Researcher: The target is UDP-N-acetylmuramate--L-alanine ligase from Enterobacterales.

Target sequence: MNTQQLAKLRSVVPEMRRVRHIHFVGIGGAGMGGIAEVLANEGYQISGSDLAPNPVTQHLSALGAIIYFNHRPENVTDASVVVVSSAISADNPELIAAREARIPVIRRQKCWRN

Starting minibinder: MTKEEALRYMKELKKQGDILIILVVVMFGGVSPEEVAEIITLEEAEELLKLHEKIEKALGGREDEDFNFKEQRKELKEIIELAKQ

Structure prediction before any mutation:
């Protein structure tokens, strides 16, 4: 099934999801990579960013993920949601761009549990 | 995202049937088991646990700062118990 056929099927099948493209900032961590792999296998389009390639990013690229080895605002342009590694600072340009575009940003919050 | 934003997003995801993304919000979004159980059904909570097991298998049990399987599994089981009420 090609991309155009999948998009058409998505529009008429109730189980098809509106969330189509998930972008990960800091995708090369084991945790982020595992989440990304499961989502890619479920049919989501995966993209992500990190500063350098590693075995995790190589594996995800082999699954069809689009990996950027930089942090630039345009990396999140088509994302339905952005998932952010705890290692990423609040001033990261991808996070800023996602918030400005009103794309949902899921990042680990340090919840203080006493 | 704030807790209030996370809860609102979960309601939208539920309407669209995006259960895998609900799991991501539950794992990262700072929402309590009680708050989640008010939004999702028991059947959905059970599906979240099954999906979490898939992620654990994909990682081969490895953890990092973004992923604590033991704590996440504990929270998901708590959500299931609350949803039974």
């Amino acid at each position: 099934m090609n991309t155009q056929q999948l998009a058409k099927l998505r529009s008429v099948v109730p189980e098809m999801r509106r969330v189509r493209h998930i972008h990960f900032v800091g995708i090369g961590g084991a945790g982020m990579g595992g989440i990304a792999e499961v989502l890619a296998n479920e049919g989501y389009q995966i993209s992500g960013s990190d500063l350098a390639p590693n075995p995790v990013t190589q594996h995800l690229s082999a699954l069809g993920a689009i990996i950027y080895f930089n942090h630039r605002p345009e990396n999140v342009t088509d994302a339905s949601v952005v998932v952010v590694s705890s290692a990423i600072s609040a001033d990261n340009p991808e996070l800023i761009a996602a918030r400005e575009a009103r794309i949902p940003v899921i990042r680990r919050q340090k919840c203080w549990r006493n | 995202m704030t807790k209030e934003e996370a809860l609102r997003y979960m309601k939208e995801l539920k309407k669209q049937g995006d259960i895998l993304i609900i799991l991501v919000v539950v794992m990262f979004g700072g929402v309590s088991p009680e708050e989640v159980a008010e939004i999702i059904t028991l059947e959905e909570a059970e599906e979240l646990l099954k999906l979490h097991e898939k992620i654990e298998k994909a990682l081969g049990g490895r953890e990092d700062e973004d992923f604590n399987f033991k704590e996440q599994r504990k929270e998901l089981k708590e959500i299931i118990e609350l949803a039974k009420q």

Modeller: Every structure and binding outcome here is a computed prediction, with no laboratory measurement behind it.

Researcher: The first round changes the binder by A58M. Its alanine, in helix 4, only grazes target G34, E37 and V38.

Modeller: Predicted binding is about the same, so the starting design stays. Methionine rests against target E37 and V38, but binder L59 loses target G31, perhaps cancelling any gain.

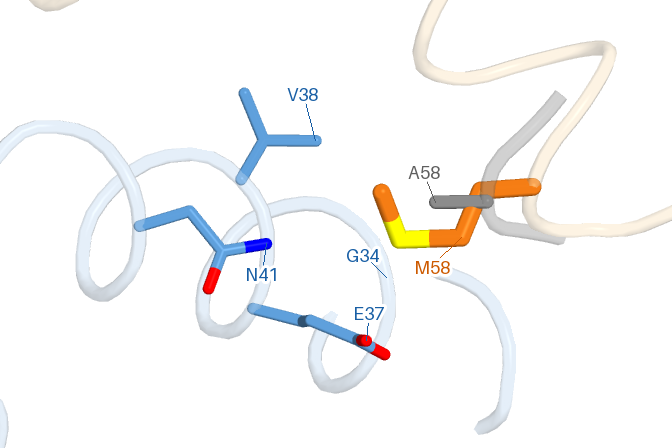
A58M beside target G34, E37 and V38, with the old side chain gray, the new one orange and target residues blue. Each close-up shows one of several predicted models, with close polar atoms joined by dashes; the text counts only contacts that most of the models share.

Researcher: What about M1V? The binder's first residue lies against target P104, V105 and I106, and its backbone hydrogen-bonds to V105 and Q109.

Modeller: The variant is far less likely to bind, by the model. Valine holds no steady contact, the pose shifts, and binder K54 loses its salt bridge to target E42. A short, branched side chain may lack the reach to anchor this end.

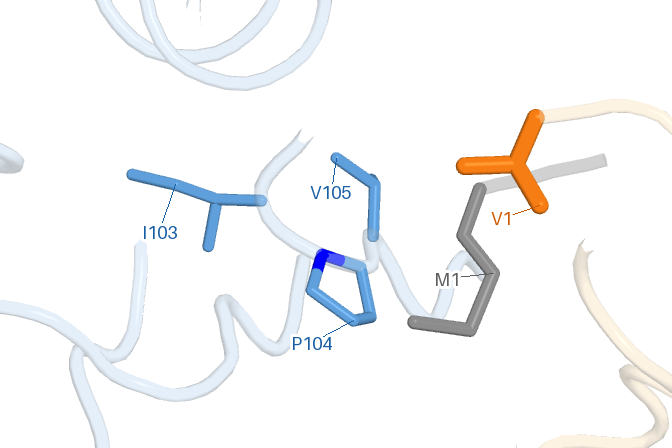
M1V near target P104 and V105, with the old binder laid onto the new pose.

Researcher: Y9F removes a hydroxyl in helix 1, where the tyrosine meets target V81 and P104.

Modeller: The prediction hardly moves, and tyrosine stays. Phenylalanine keeps those partners and adds target I106, suggesting that the ring matters more than the hydroxyl on this nonpolar patch.

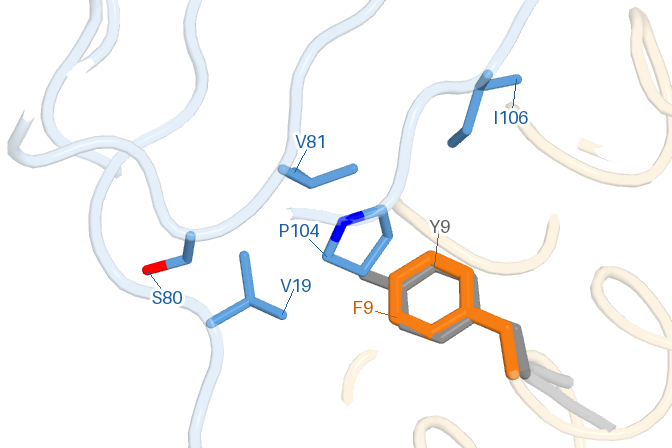
Y9F with target V81, P104 and I106.

Researcher: And M1S, replacing the methionine that lies along target P104 to I106?

Modeller: That is predicted to weaken binding greatly, and the binder can no longer be placed reliably. Together with valine, serine suggests that this design depends on methionine's long nonpolar side chain.

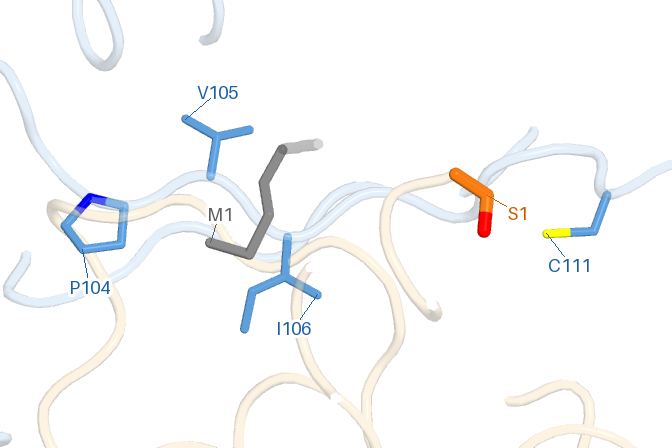
M1S laid onto the earlier design's pose, near target P104, V105 and I106.

Researcher: G17E changes a binder loop glycine that has no lasting contact with the target.

Modeller: By the model, binding becomes less likely. Glutamate only brushes target R18, which doesn't explain the loss. The loop may need glycine's backbone freedom.

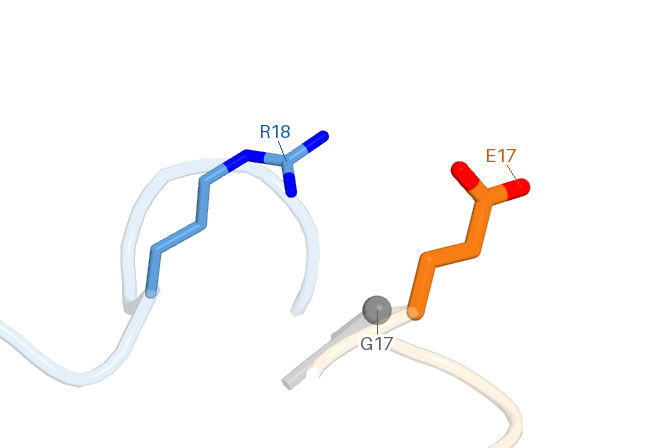
G17E beside target R18.

Researcher: How does E65A fare? This loop glutamate just skims target S86 and R108.

Modeller: It leaves predicted binding essentially level and isn't kept. Alanine's backbone hydrogen-bonds to target R108, so the acidic side chain looks dispensable.

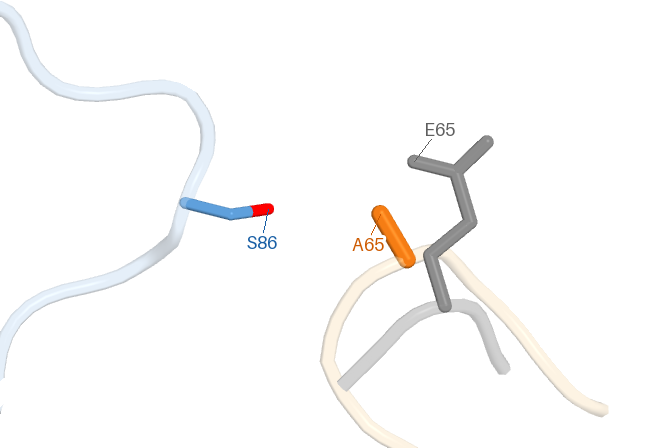
E65A beside target S86.

Researcher: Next is I55K, in helix 4, where isoleucine sits against target I35 and V38.

Modeller: The model makes this design much less likely to bind. Lysine touches target I35 but not V38, and binder L20 loses target L39. Placing a charge against this nonpolar surface probably costs lysine its water without offering a partner.

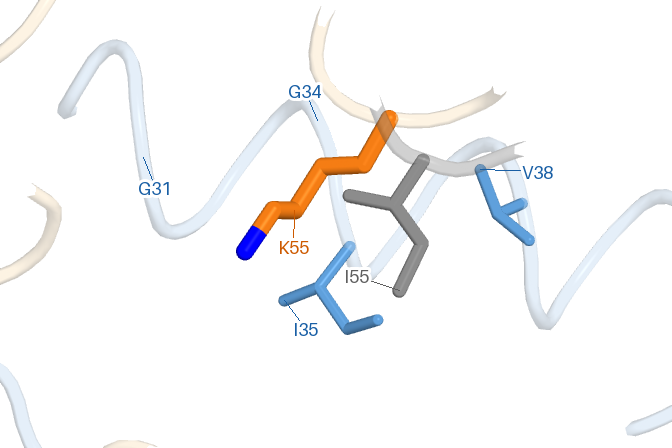
I55K with target G34, I35 and V38.

Researcher: What does D66L do? The loop aspartate nestles against target M32, S85 and S86, hydrogen-bonding to both serines.

Modeller: It is predicted to weaken binding sharply. Leucine contacts target M32 and R108, with a backbone hydrogen bond to the latter, but the serine bonds vanish. Nonpolar contact apparently cannot replace them.

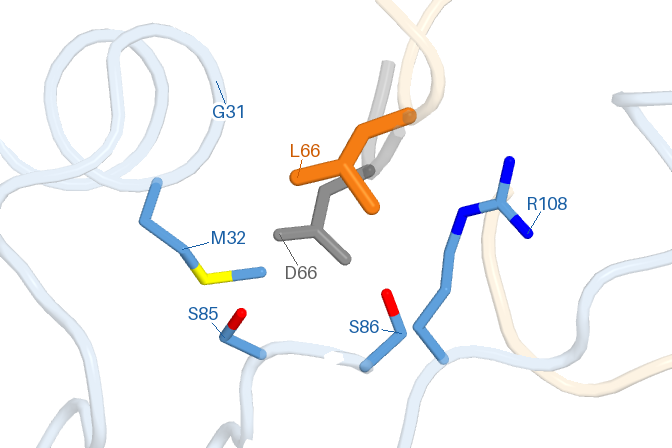
D66L among target M32, S85, S86 and R108.

Researcher: D18Y replaces a loop aspartate that touches target V19 and hydrogen-bonds to Y44.

Modeller: The design is about as likely to bind as before, by the model, so the starting sequence still stands. Tyrosine lies against target R18, V19 and Y44 and bonds to V19's backbone. Losing the hydrogen bond to target Y44, and binder L20's contact with that ring, may offset this.

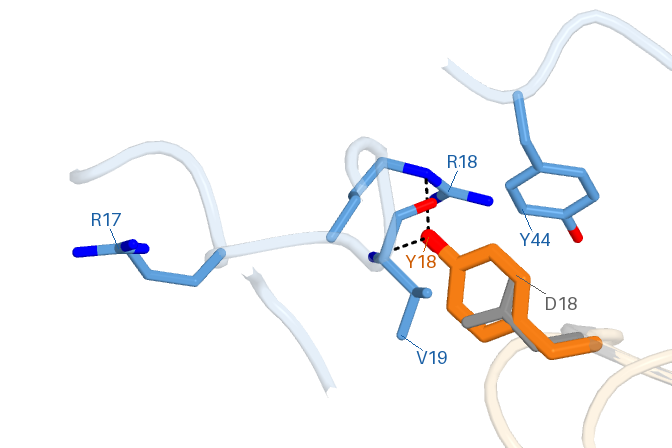
D18Y with target R18, V19 and Y44.

Researcher: G30P changes another binder loop glycine with no steady target partner.

Modeller: It is predicted to strengthen binding and becomes the best design so far. Proline settles against target Q109, although binder M1 lets go of target P104 and V105. Its ring may help both by adding contact and by stiffening the loop after helix 2.

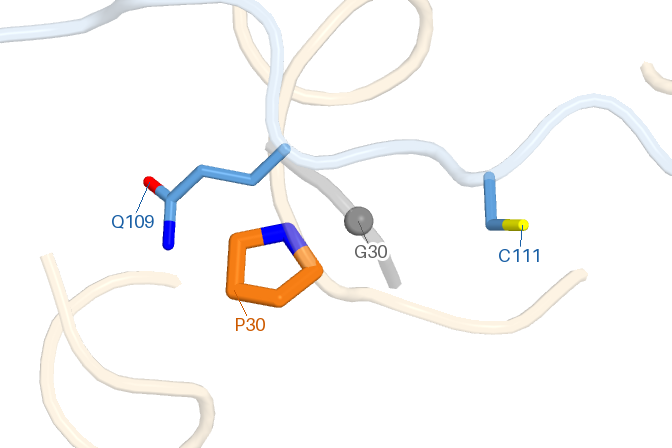
G30P near target Q109 and C111.

Researcher: On that design, what about D66F? The aspartate still touches target M32 and bonds to S85 and S86.

Modeller: Binding is far less likely, by the model. Phenylalanine covers target M32, S85, S86 and R108 but makes no hydrogen bonds to them. As with leucine, the likely cost is leaving the serines without their polar partner.

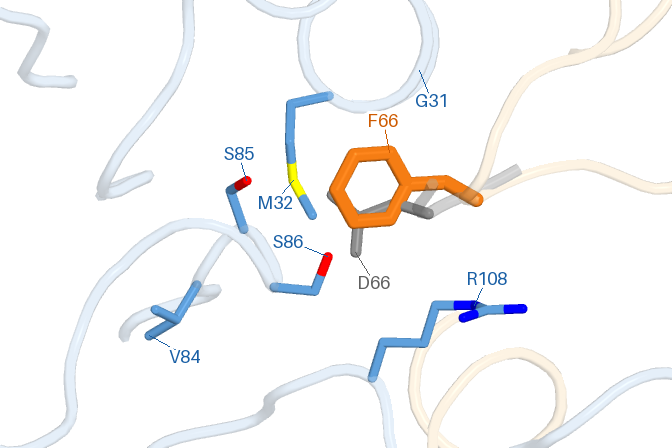
D66F among target M32, S85, S86 and R108.

Researcher: F67V is next door in the binder loop, where phenylalanine contacts target G31 and I35.

Modeller: The model finds this more likely to bind, so it joins G30P in the best design so far. Valine touches only target G31, so contacts don't explain the gain. Perhaps a smaller side chain lets the loop sit more comfortably.

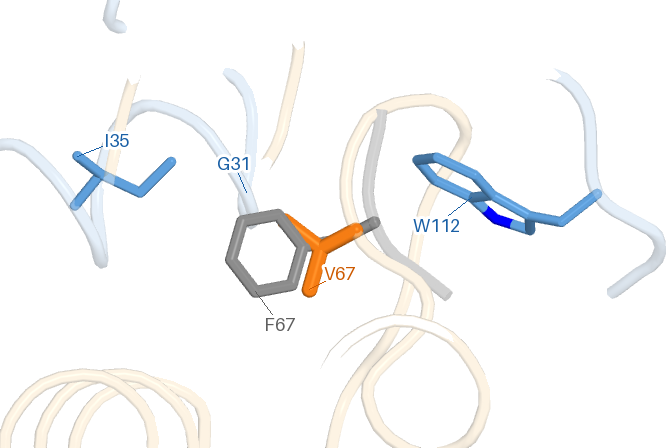
F67V with target G31, I35 and W112.

Researcher: D64K reverses a charge in the same loop. The aspartate hydrogen-bonds to the backbone of target G31.

Modeller: Predicted binding weakens, and aspartate stays. Lysine leans on target A30 and G31 without that bond. Backbone NH groups at the start of a helix generally welcome a negative acceptor, which may be the preference here.

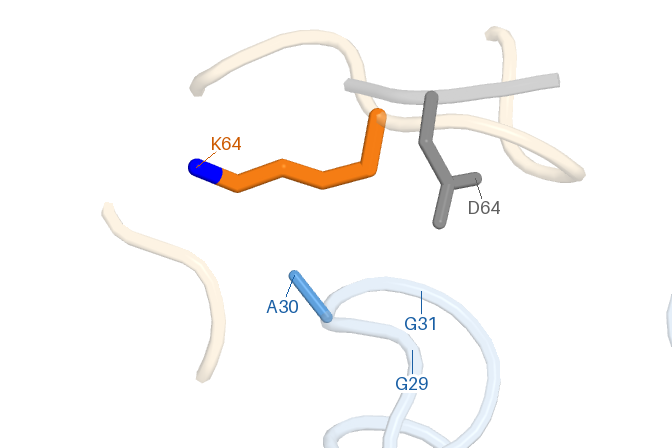
D64K beside target G29, A30 and G31.

Researcher: And L59S? This helix 4 leucine rests on target A30, G31 and G34.

Modeller: The change is predicted to strengthen binding and is carried forward with G30P and F67V. Serine only grazes target A30 and G34, but binder I55 and A58 now press against target G34, and A58 also against target E37. Removing bulk plausibly lets the helices sit closer.

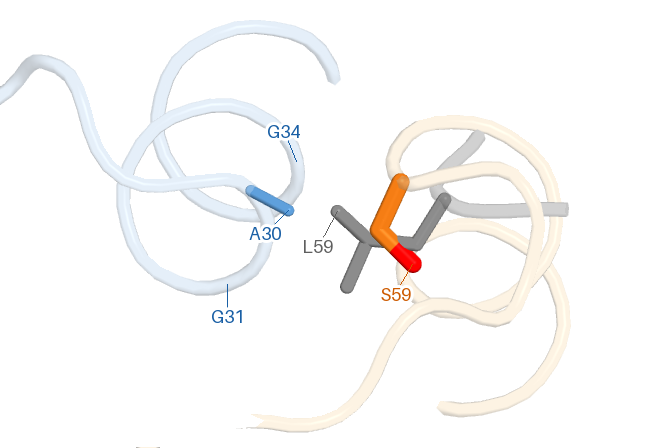
L59S with target A30, G31 and G34.

Researcher: Q72S shortens a helix 5 glutamine that lies against target W112.

Modeller: There is little predicted difference, and glutamine is retained. Serine has no stable contact, so that touch on the tryptophan seems to contribute little.

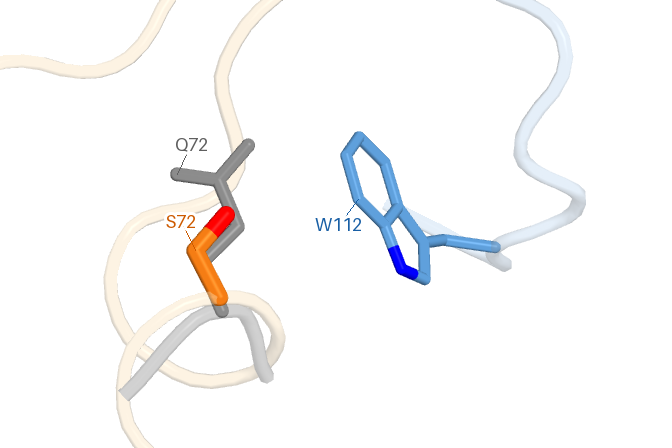
Q72S near target W112.

Researcher: What about D18Q? In the best design so far, this aspartate forms a salt bridge with target R20 and a hydrogen bond with Y44.

Modeller: Modelled binding is much the same, so the change isn't adopted. Glutamine gives up the salt bridge but bonds to target Y44 and the backbone of V19. As with tyrosine, other contacts seem to make up for the charge.

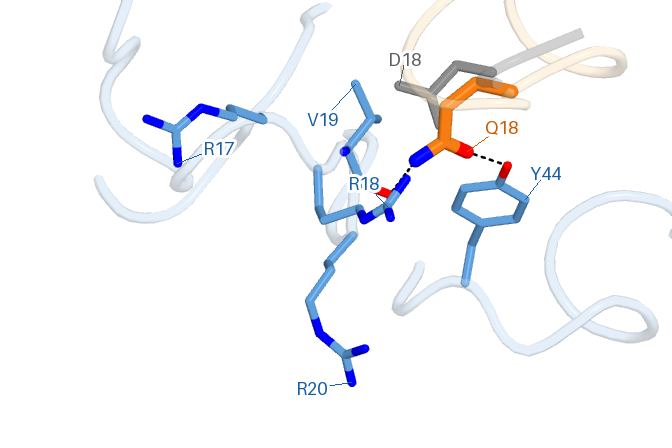
D18Q with target V19, R20 and Y44.

Researcher: A58S adds a hydroxyl to the binder alanine now seated against target G34 and E37.

Modeller: The likelihood of binding stays about level, by the model, and alanine remains. Serine keeps those contacts and hydrogen-bonds to target E37 and the backbone of G34. These bonds may merely repay the ones lost to water.

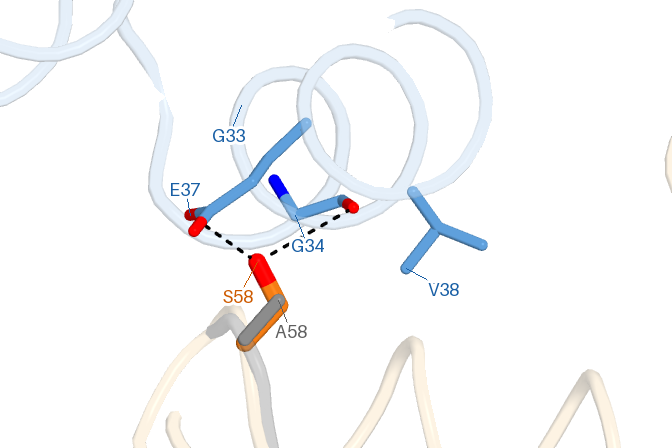
A58S beside target G34, E37 and V38.

Researcher: How about D66T, at the aspartate that meets target M32 and bonds to S85 and S86?

Modeller: Predicted binding is roughly unchanged, and aspartate stays. Threonine still hydrogen-bonds to both serines. Set against leucine and phenylalanine, this suggests that the site needs a compact hydrogen-bonding residue, with charge optional.

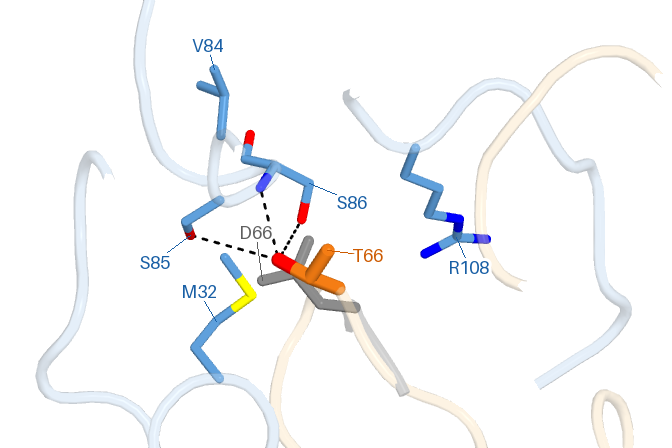
D66T among target M32, S85 and S86.

Researcher: Which design is best overall?

Modeller: The one carrying G30P, F67V and L59S, which by the model is far more likely to bind than the start.

Final sequence: MTKEEALRYMKELKKQGDILIILVVVMFGPVSPEEVAEIITLEEAEELLKLHEKIEKASGGREDEDVNFKEQRKELKEIIELAKQ

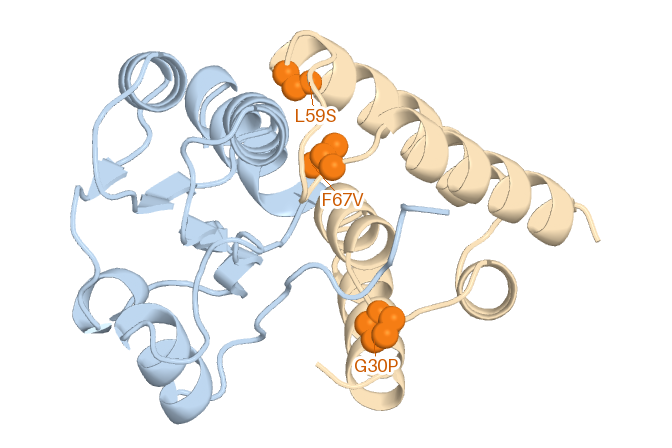
The whole final complex, with the target pale blue, the binder pale orange and the side chains from G30P, L59S and F67V as orange spheres.

Researcher: So what does this target want from a binder?

Modeller: The predictions favor a nonpolar core with well-placed polar contacts beside it. Binder L20, I21, V24, M27 and F28 in helix 2 cover a surface that includes target I35, Y44, V83 and I106, though no round tests them. Alongside, binder I55 meets target I35 and V38, where isoleucine is strongly favored over lysine. Either aromatic ring tried at binder position 9 serves against target V81 and P104.

In the binder's loops, the predictions favor aspartate or threonine at 66 for target S85 and S86, aspartate at 64 for the backbone of target G31, and proline at 30 against target Q109. They also prefer less bulk near target G31 and G34, with serine at binder position 59 and valine at 67. Binder positions 18, 58, 65 and 72 tolerate the changes tried, and extra contacts there bring no clear predicted gain.

The binder changes to avoid are large nonpolar residues at 66, lysine at 55 or 64, and glutamate in place of G17. Methionine is also favored over valine or serine at position 1, although those comparisons come before G30P loosens its contacts.